Engineer: The target is a winged helix DNA-binding protein from Candidatus Nanohaloarchaeota archaeon SVXNc, possibly one domain of it: MKSKTQSKARELFLKDKPTEIAIAVKRKPSLNARKISETTDTTYSHAVRVLNKMEKLDLLNSKRKGRSKKYSLTEKGDKLSEGLIETFGISPKESELERNLE

The starting binder is a nanobody, numbered sequentially along its chain: QVQLVESGGGSAQPGGSLRLSCAVSGSIDSILALGWFRQAPGKQRELVARIIKQNNRTNYADSVKGRFTISRDNGWNTVYLQSNSLKPEDSAVYYCNVQALNFEVITVEKYWGQGTQVTVSS

Modelled complex:
């Protein structure tokens, strides 16, 4: 029987968009969910759901600064993100990431 | 866990073809991507072709585009590399590769086959 942790990881990381969110947080820590959703071209509500699931899996931390949460990877989240980057063979190019962040 | 066994290597003349096969067993549901790498003597191991399990998206090294095709059976029990228009530069040990998610520790793990030699005469 699979644990609840294993089920959440299956839901997240067999798909491209959660991987893109993890990469966005890795490349620029302390982004809020709005900026992450813009960087990854996903809806705000979807980005928040993925970020909450990642936090429950101990893959990222959040800290409230002012009216918004800011996100960064844990050591566990960083190691996973390295593996995902290698697996999908595509890192956000610096120019594409810079365009999305501007 | 995932086990990989390659076959189909051998010798070819320039312009010839070989079809490499990789039998995949174990935890198929955990697989993110399957692919082929190669390593010639004195060179680093390089990606040749990759297919993403979720969406069948493929990626090829520039040196093989238009000549090599990665494919798989419906059940993802076998992945293939059809290698056409072979050149002496394609001579290398070819490795099947799988990148899979370990759900217990939430990491990506790499699995490699034993390698199969492809030799294209000059």
């Amino acid at each position: 029987m699979k644990s609840k942790t294993q089920s959440k990881a299956r839901e997240l990381f067999l798909k491209d968009k959660p991987t893109e969110i993890a990469i966005a947080v890795k490349r620029k820590p302390s982004l809020n969910a709005r900026k992450i959703s813009e960087t990854t071209d996903t809806t705000y509500s979807h980005a928040v759901r993925v970020l909450n699931k990642m936090e429950k899996l101990d893959l990222l931390n959040s800290k409230r600064k002012g009216r918004s949460k800011k996100y960064s990877l844990t050591e566990k989240g960083d190691k996973l993100s390295e593996g995902l980057i290698e697996t999908f063979g595509i890192s956000p190019k610096e120019s594409e990431l810079e365009r999305n962040l501007e | 866990q995932v086990q990989l066994v390659e076959s189909g290597g051998g010798s070819a003349q320039p312009g010839g073809s070989l079809r490499l096969s990789c039998a995949v067993s174990g935890s198929i549901d955990s697989i993110l991507a399957l692919g082929w790498f190669r390593q010639a003597p004195g060179k680093q191991r390089e990606l040749v072709a990759r297919i993403i399990k979720q969406n069948n998206r493929t990626n090829y090294a520039d040196s093989v585009k238009g000549r090599f095709t990665i494919s798989r059976d419906n059940g993802w029990n076998t992945v293939y590399l059809q290698s056409n228009s072979l050149k002496p530069e394609d001579s290398a040990v070819y490795y099947c590769n799988v990148q899979a998610l370990n759900f217990e520790v939430i990491t990506v793990e790499k699995y490699w086959g034993q390698g199969t030699q492809v030799t294209v005469s000059s």

Where do they meet?

Analyst: On a mostly helical surface, including the target's Ala9, Leu14, Leu80, Leu84, Thr87 and Phe88, along with charged Arg10, Asp16 and Glu86. All three binder CDR loops take part. Every structure and effect here comes from prediction, not measurement. Each step is compared with the incumbent, the best design so far.

Engineer: Is the binder worse after Ile52Leu, Gln99Tyr, Ile106Asp and Val108Tyr?

Analyst: Yes, it is predicted to bind far worse, with no reliable placement on the target. The starting Ile52, in CDR2, touches the target's Phe88. In CDR3, Gln99 meets the target's Thr87, Val108 its Gly83 and Leu84, and Ile106 a largely hydrophobic pocket formed by Ala9, Leu57, Leu59, Lys76 and Leu80. Burying aspartate there could be costly, but no substitution is isolated.

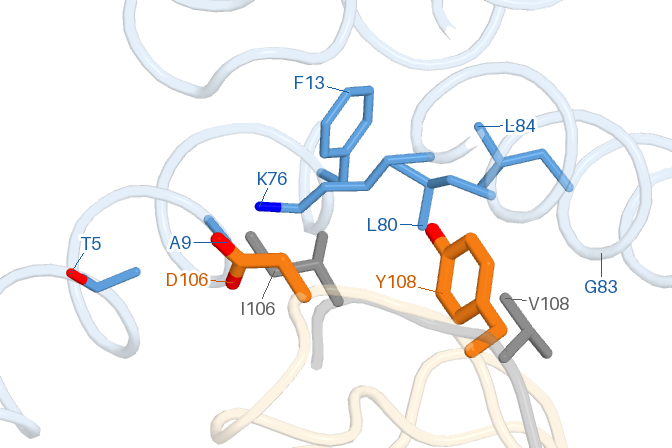
Ile106Asp and Val108Tyr near the target's Ala9, Leu80 and Leu84, with old side chains gray, new ones orange and target residues blue. In every panel, a dashed line is a polar contact in that particular model; the description keeps to bonds found in a majority of the models.

Engineer: Is it improved by Ala33His, Lys53Phe, Gln99Leu and Ile106Val?

Analyst: It appears not; predicted binding worsens greatly, again without a trustworthy pose. Ala33 in CDR1 only grazes the target's Thr87, and Lys53 in CDR2 has no steady partner. Valine may underfill the pocket, but the cause is unresolved.

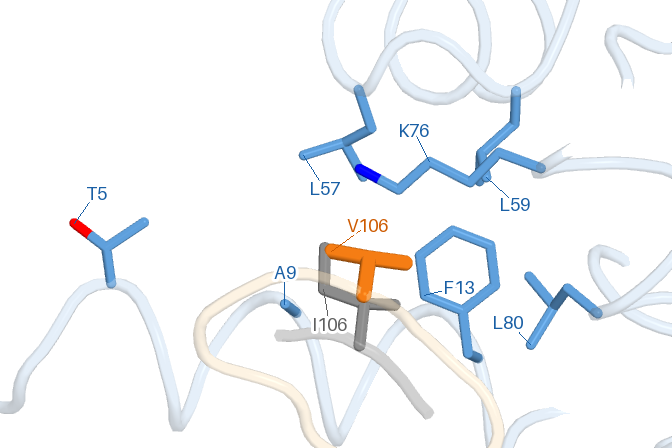
Ile106Val beside the target's Ala9, Leu57, Leu59 and Leu80.

Engineer: Could Arg57Asn boost affinity?

Analyst: No, predicted binding stays level. Neither side chain at this CDR2 position keeps a target contact. The binder's Glu104 newly touches the target's Gln6, but the starting design remains the incumbent.

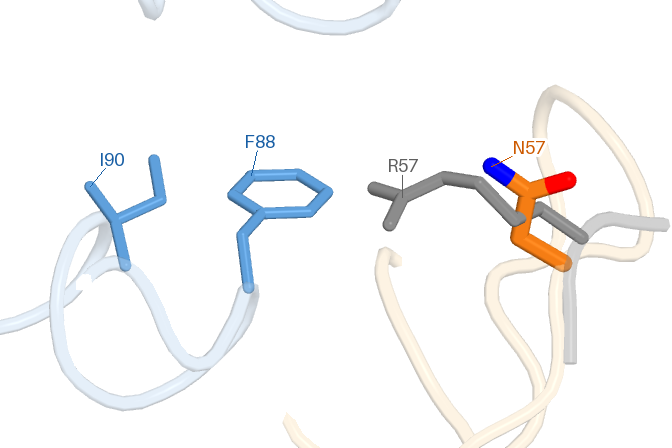
Arg57Asn with the target's Phe88 and Ile90.

Engineer: Does Gln54Arg weaken or strengthen binding?

Analyst: It strengthens predicted binding and is carried forward. Glutamine in CDR2 rests against the target's Lys15, whereas the longer, positive arginine forms a salt bridge with its Asp16, a likely source of the gain. The binder's Phe103 also reaches the target's Leu14.

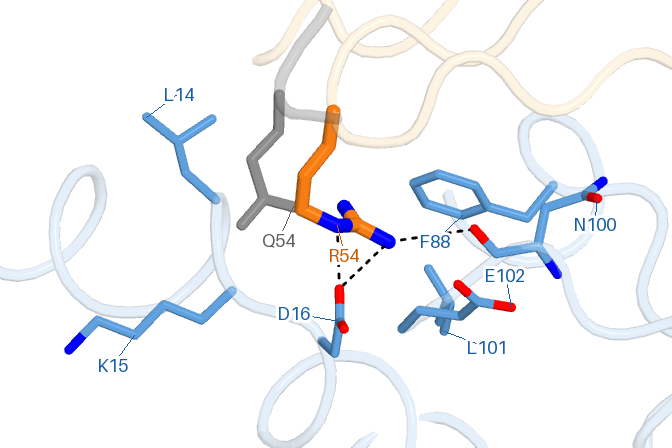
Gln54Arg near the target's Lys15 and Asp16.

Engineer: Tell me whether Leu32Met, Asn55Gln, Leu101Val and Val108Phe leave binding better or worse.

Analyst: Far worse, by prediction. In CDR1, Met32 keeps the target's Phe88 but loses Thr87, and in CDR3, Phe108 keeps the target's Gly83 but loses Leu84. Gln55 trades a hydrogen bond to the target's Asn100 backbone for one to Asp16, while Val101 firms up a faint contact with the target's Leu80. Although Arg54 gains hydrogen bonds, Phe103 and Ile106 lose hydrophobic contacts, which may matter more.

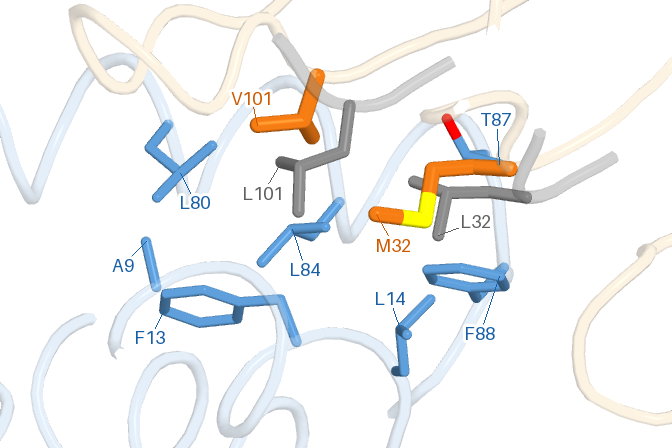
Leu32Met and Leu101Val near the target's Phe13, Leu80, Thr87 and Phe88.

Engineer: Is the binder worse after Asn56Gly, Gln99His, Thr107Val and Lys110Arg?

Analyst: No, it is predicted to bind better, and all four join the incumbent. His99 keeps glutamine's contact with the target's Thr87, adds a hydrogen bond to it and reaches Glu86. Val107 meets the target's Lys79, where threonine only brushes Leu80. Arg110 preserves lysine's salt bridge to the target's Glu86, and CDR2 position 56 has no steady contact either way. The credit belongs to the group.

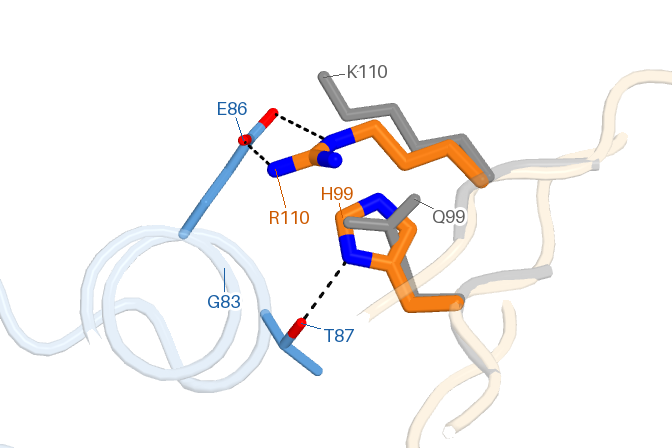
Gln99His and Lys110Arg beside the target's Glu86 and Thr87.

Engineer: Is it improved by Glu109Tyr?

Analyst: It appears not; predicted binding hardly changes, so glutamate stays. Neither residue at this CDR3 position engages the target. Ile106 loses the target's Thr5 and Val108 its Leu84, without evident cost.

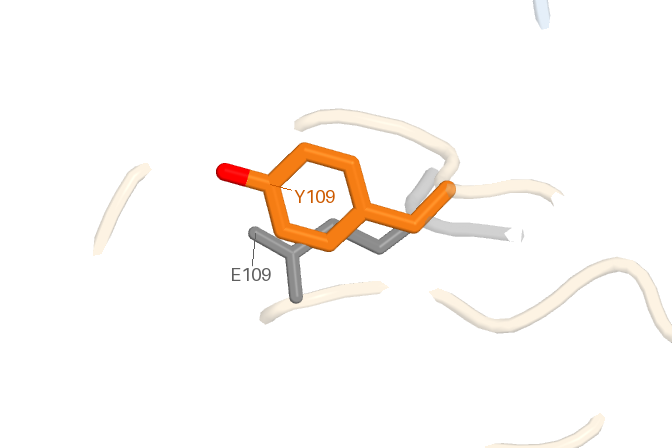
Glu109Tyr, with no target residue close enough to draw.

Engineer: Could Arg54Val, His99Phe, Glu104Leu and Ile106Val boost affinity?

Analyst: No, they reduce predicted binding. Val54 touches the target's Leu14 but gives up the salt bridge to Asp16 and a hydrogen bond to Thr19. Phe99 cannot hydrogen-bond to the target's Thr87, and the shorter Val106 loses the target's Thr5, Phe13 and Leu57. Position 104 is marginal before and after. Several of these losses could contribute.

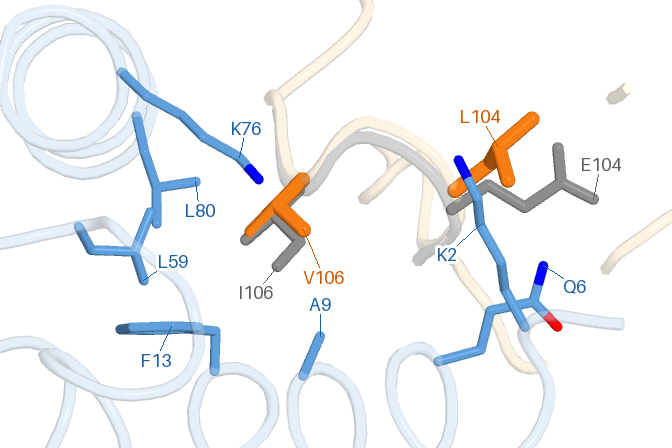
Ile106Val and Glu104Leu near the target's Gln6, Ala9, Leu59 and Leu80.

Engineer: Does Leu32Phe weaken or strengthen binding?

Analyst: Neither; the prediction is steady, and leucine stays. The ring retains the target's Thr87 and Phe88 and adds Phe13, Leu14 and Leu84. There seems to be room for a larger hydrophobe, but more contact does not guarantee a gain.

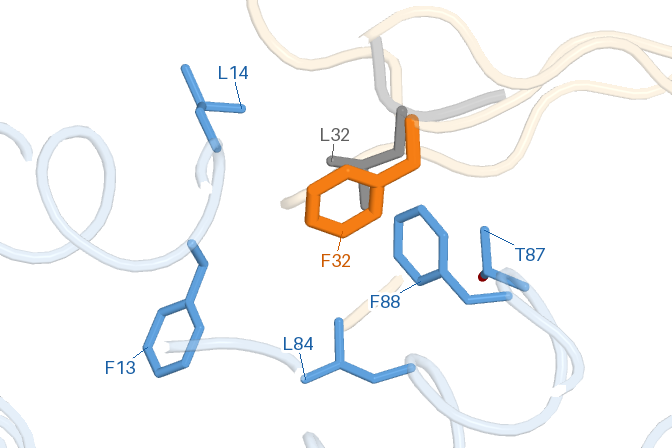
Leu32Phe among the target's Phe13, Leu14, Leu84, Thr87 and Phe88.

Engineer: Tell me whether Leu101Ile leaves binding better or worse.

Analyst: Better, in the prediction, so it enters the incumbent. Both isomers lie against the target's Phe13, and the contacts do not explain the difference. Isoleucine's branching near the backbone might suit this stretch of CDR3.

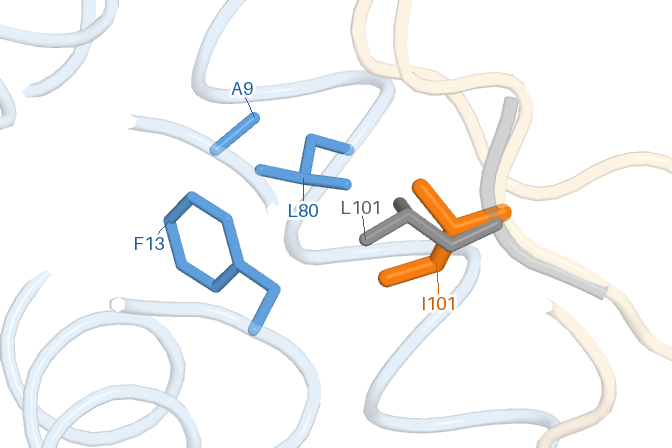
Leu101Ile near the target's Ala9, Phe13 and Leu80.

Engineer: Is the binder worse after Ile52Leu alone?

Analyst: No, it is predicted to bind about the same, and isoleucine stays. Either hydrophobe covers the target's Phe88, though the binder's Glu104 loses a hydrogen bond to the target's Gln6. This suggests the other substitutions account for the first step's result.

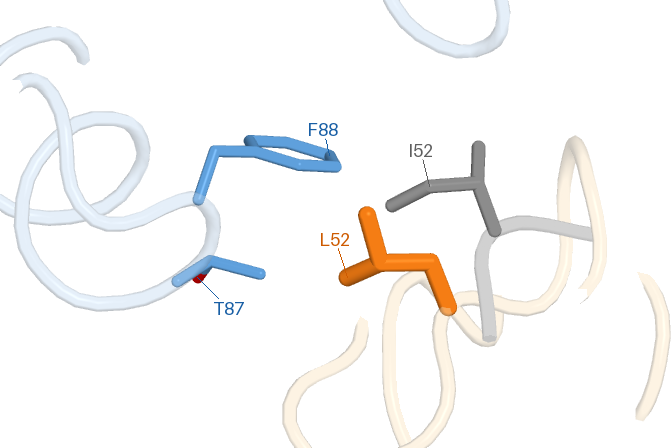
Ile52Leu beside the target's Thr87 and Phe88.

Engineer: Is it improved by Arg54Ser?

Analyst: It appears not; predicted binding worsens. Serine hydrogen-bonds to the target's Asp16, but arginine offers a salt bridge there, hydrogen bonds to Thr19 and the Lys15 backbone, and packing against Phe88. Both reach and charge probably count.

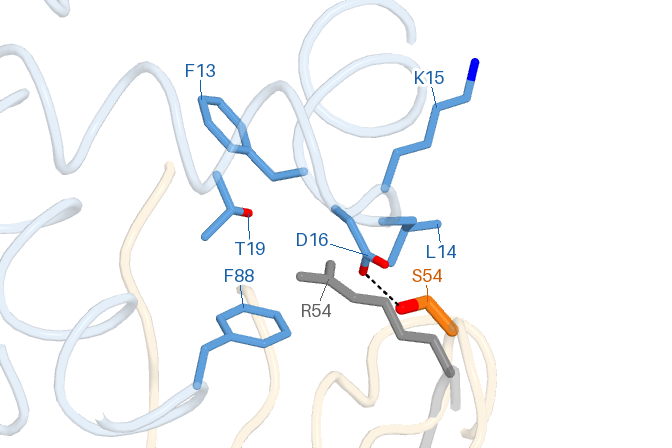
Arg54Ser near the target's Lys15, Asp16, Thr19 and Phe88.

Engineer: Could Asp29Glu boost affinity?

Analyst: No, predicted binding stays level, so aspartate remains. Its salt bridge from CDR1 to the target's Arg10 fades to a glancing contact, and Glu104 leaves the target's Gln6. Neither interaction looks essential.

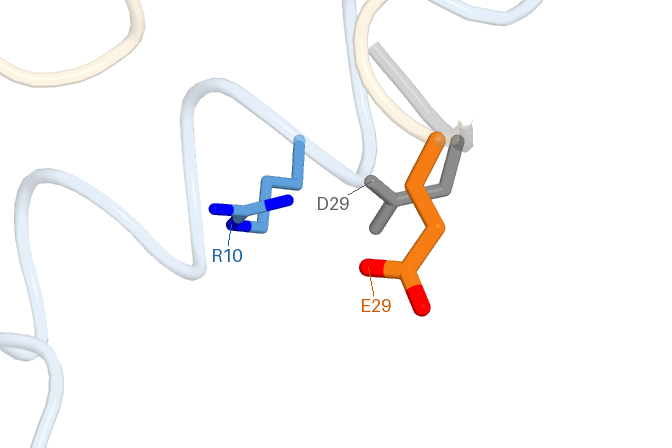
Asp29Glu beside the target's Arg10.

Engineer: Does Leu32Asn weaken or strengthen binding?

Analyst: It weakens predicted binding greatly. Asparagine only skims the target's Thr87 and Phe88, where leucine sits firmly. Other binder residues also lose contacts with the target's Gln6, Arg10 and Phe13. Since phenylalanine is tolerated, this position probably needs hydrophobic bulk.

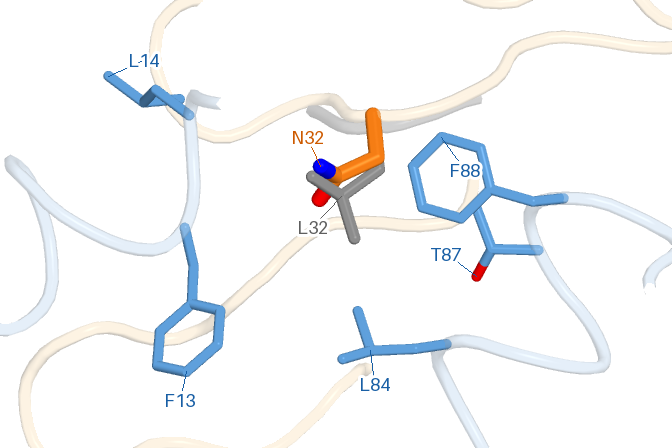
Leu32Asn near the target's Phe13, Thr87 and Phe88.

Engineer: Tell me whether Asp29Lys, Val105Ile, Ile106Phe and Val108Thr leave binding better or worse.

Analyst: Far worse, as modelled. Lys29 puts a positive charge near the target's Arg10, ending the salt bridge. Phe106 gains the target's Thr5 but loses Phe13, Leu57 and Leu80, perhaps fitting the pocket poorly. The more polar Thr108 loses the target's Leu84, and position 105 loses a faint touch on its Lys76. Ile101 and Phe103 shed hydrophobic contacts too, so no single cause stands out.

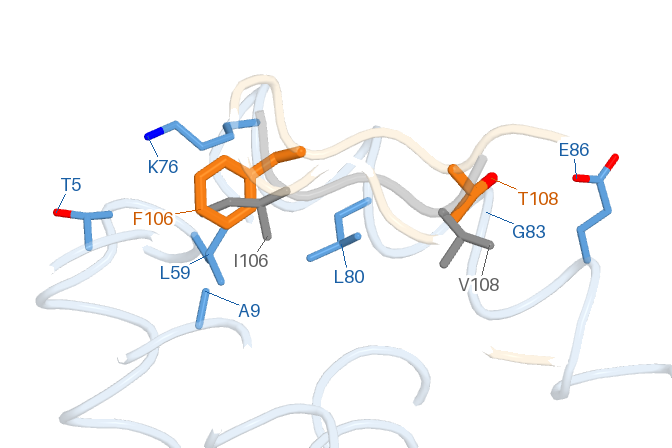
Ile106Phe and Val108Thr near the target's Ala9, Leu59, Leu80 and Gly83.

Engineer: Is the binder worse after His99Leu?

Analyst: Yes, it is predicted to bind worse, so histidine stays. Leucine still lies against the target's Glu86 and Thr87 but cannot hydrogen-bond to Thr87. That bond probably matters, consistent with its loss in the set containing His99Phe.

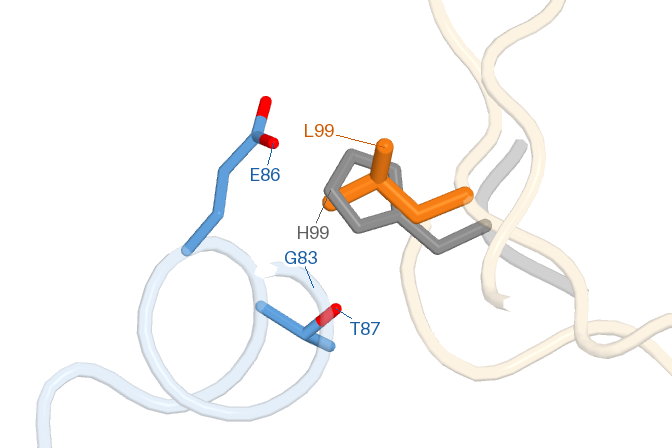
His99Leu beside the target's Gly83, Glu86 and Thr87.

Engineer: Which design is best overall?

Analyst: The one carrying Gln54Arg, Asn56Gly, Gln99His, Leu101Ile, Thr107Val and Lys110Arg. It has a confidently modelled interface and is predicted to bind far better than the start. Its sequence is: QVQLVESGGGSAQPGGSLRLSCAVSGSIDSILALGWFRQAPGKQRELVARIIKRNGRTNYADSVKGRFTISRDNGWNTVYLQSNSLKPEDSAVYYCNVHAINFEVIVVERYWGQGTQVTVSS

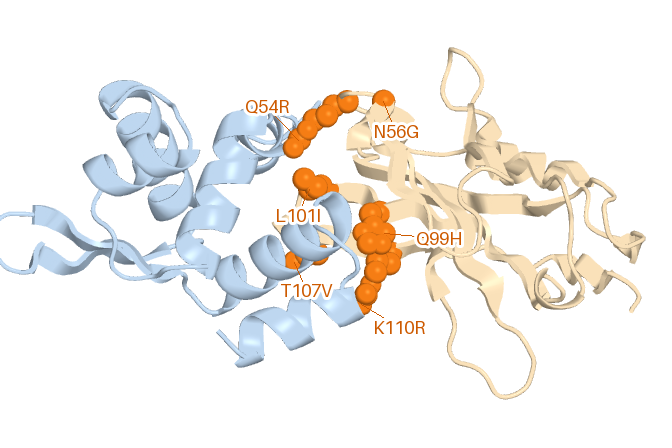
The final complex, with the target pale blue, the binder pale orange and side chains that differ from the start as orange spheres.

Engineer: What does this target want from a binder?

Analyst: The predictions favor hydrophobic packing with well-placed polar partners. Binder position 32 wants leucine or phenylalanine against the target's Thr87 and Phe88, position 52 accepts isoleucine or leucine, and position 101 prefers isoleucine to leucine against the target's Phe13. Phe103, Ile106 and Val108 complete the binder's hydrophobic face. Every set altering 106 or 108 fares worse, though neither is changed alone.

Among polar contacts, the predictions favor Arg54 at the target's Asp16 and His99 at its Thr87, while position 110 stays positive opposite its Glu86. They argue against a small polar residue at binder position 32, a short side chain at 54, and one that cannot hydrogen-bond at 99.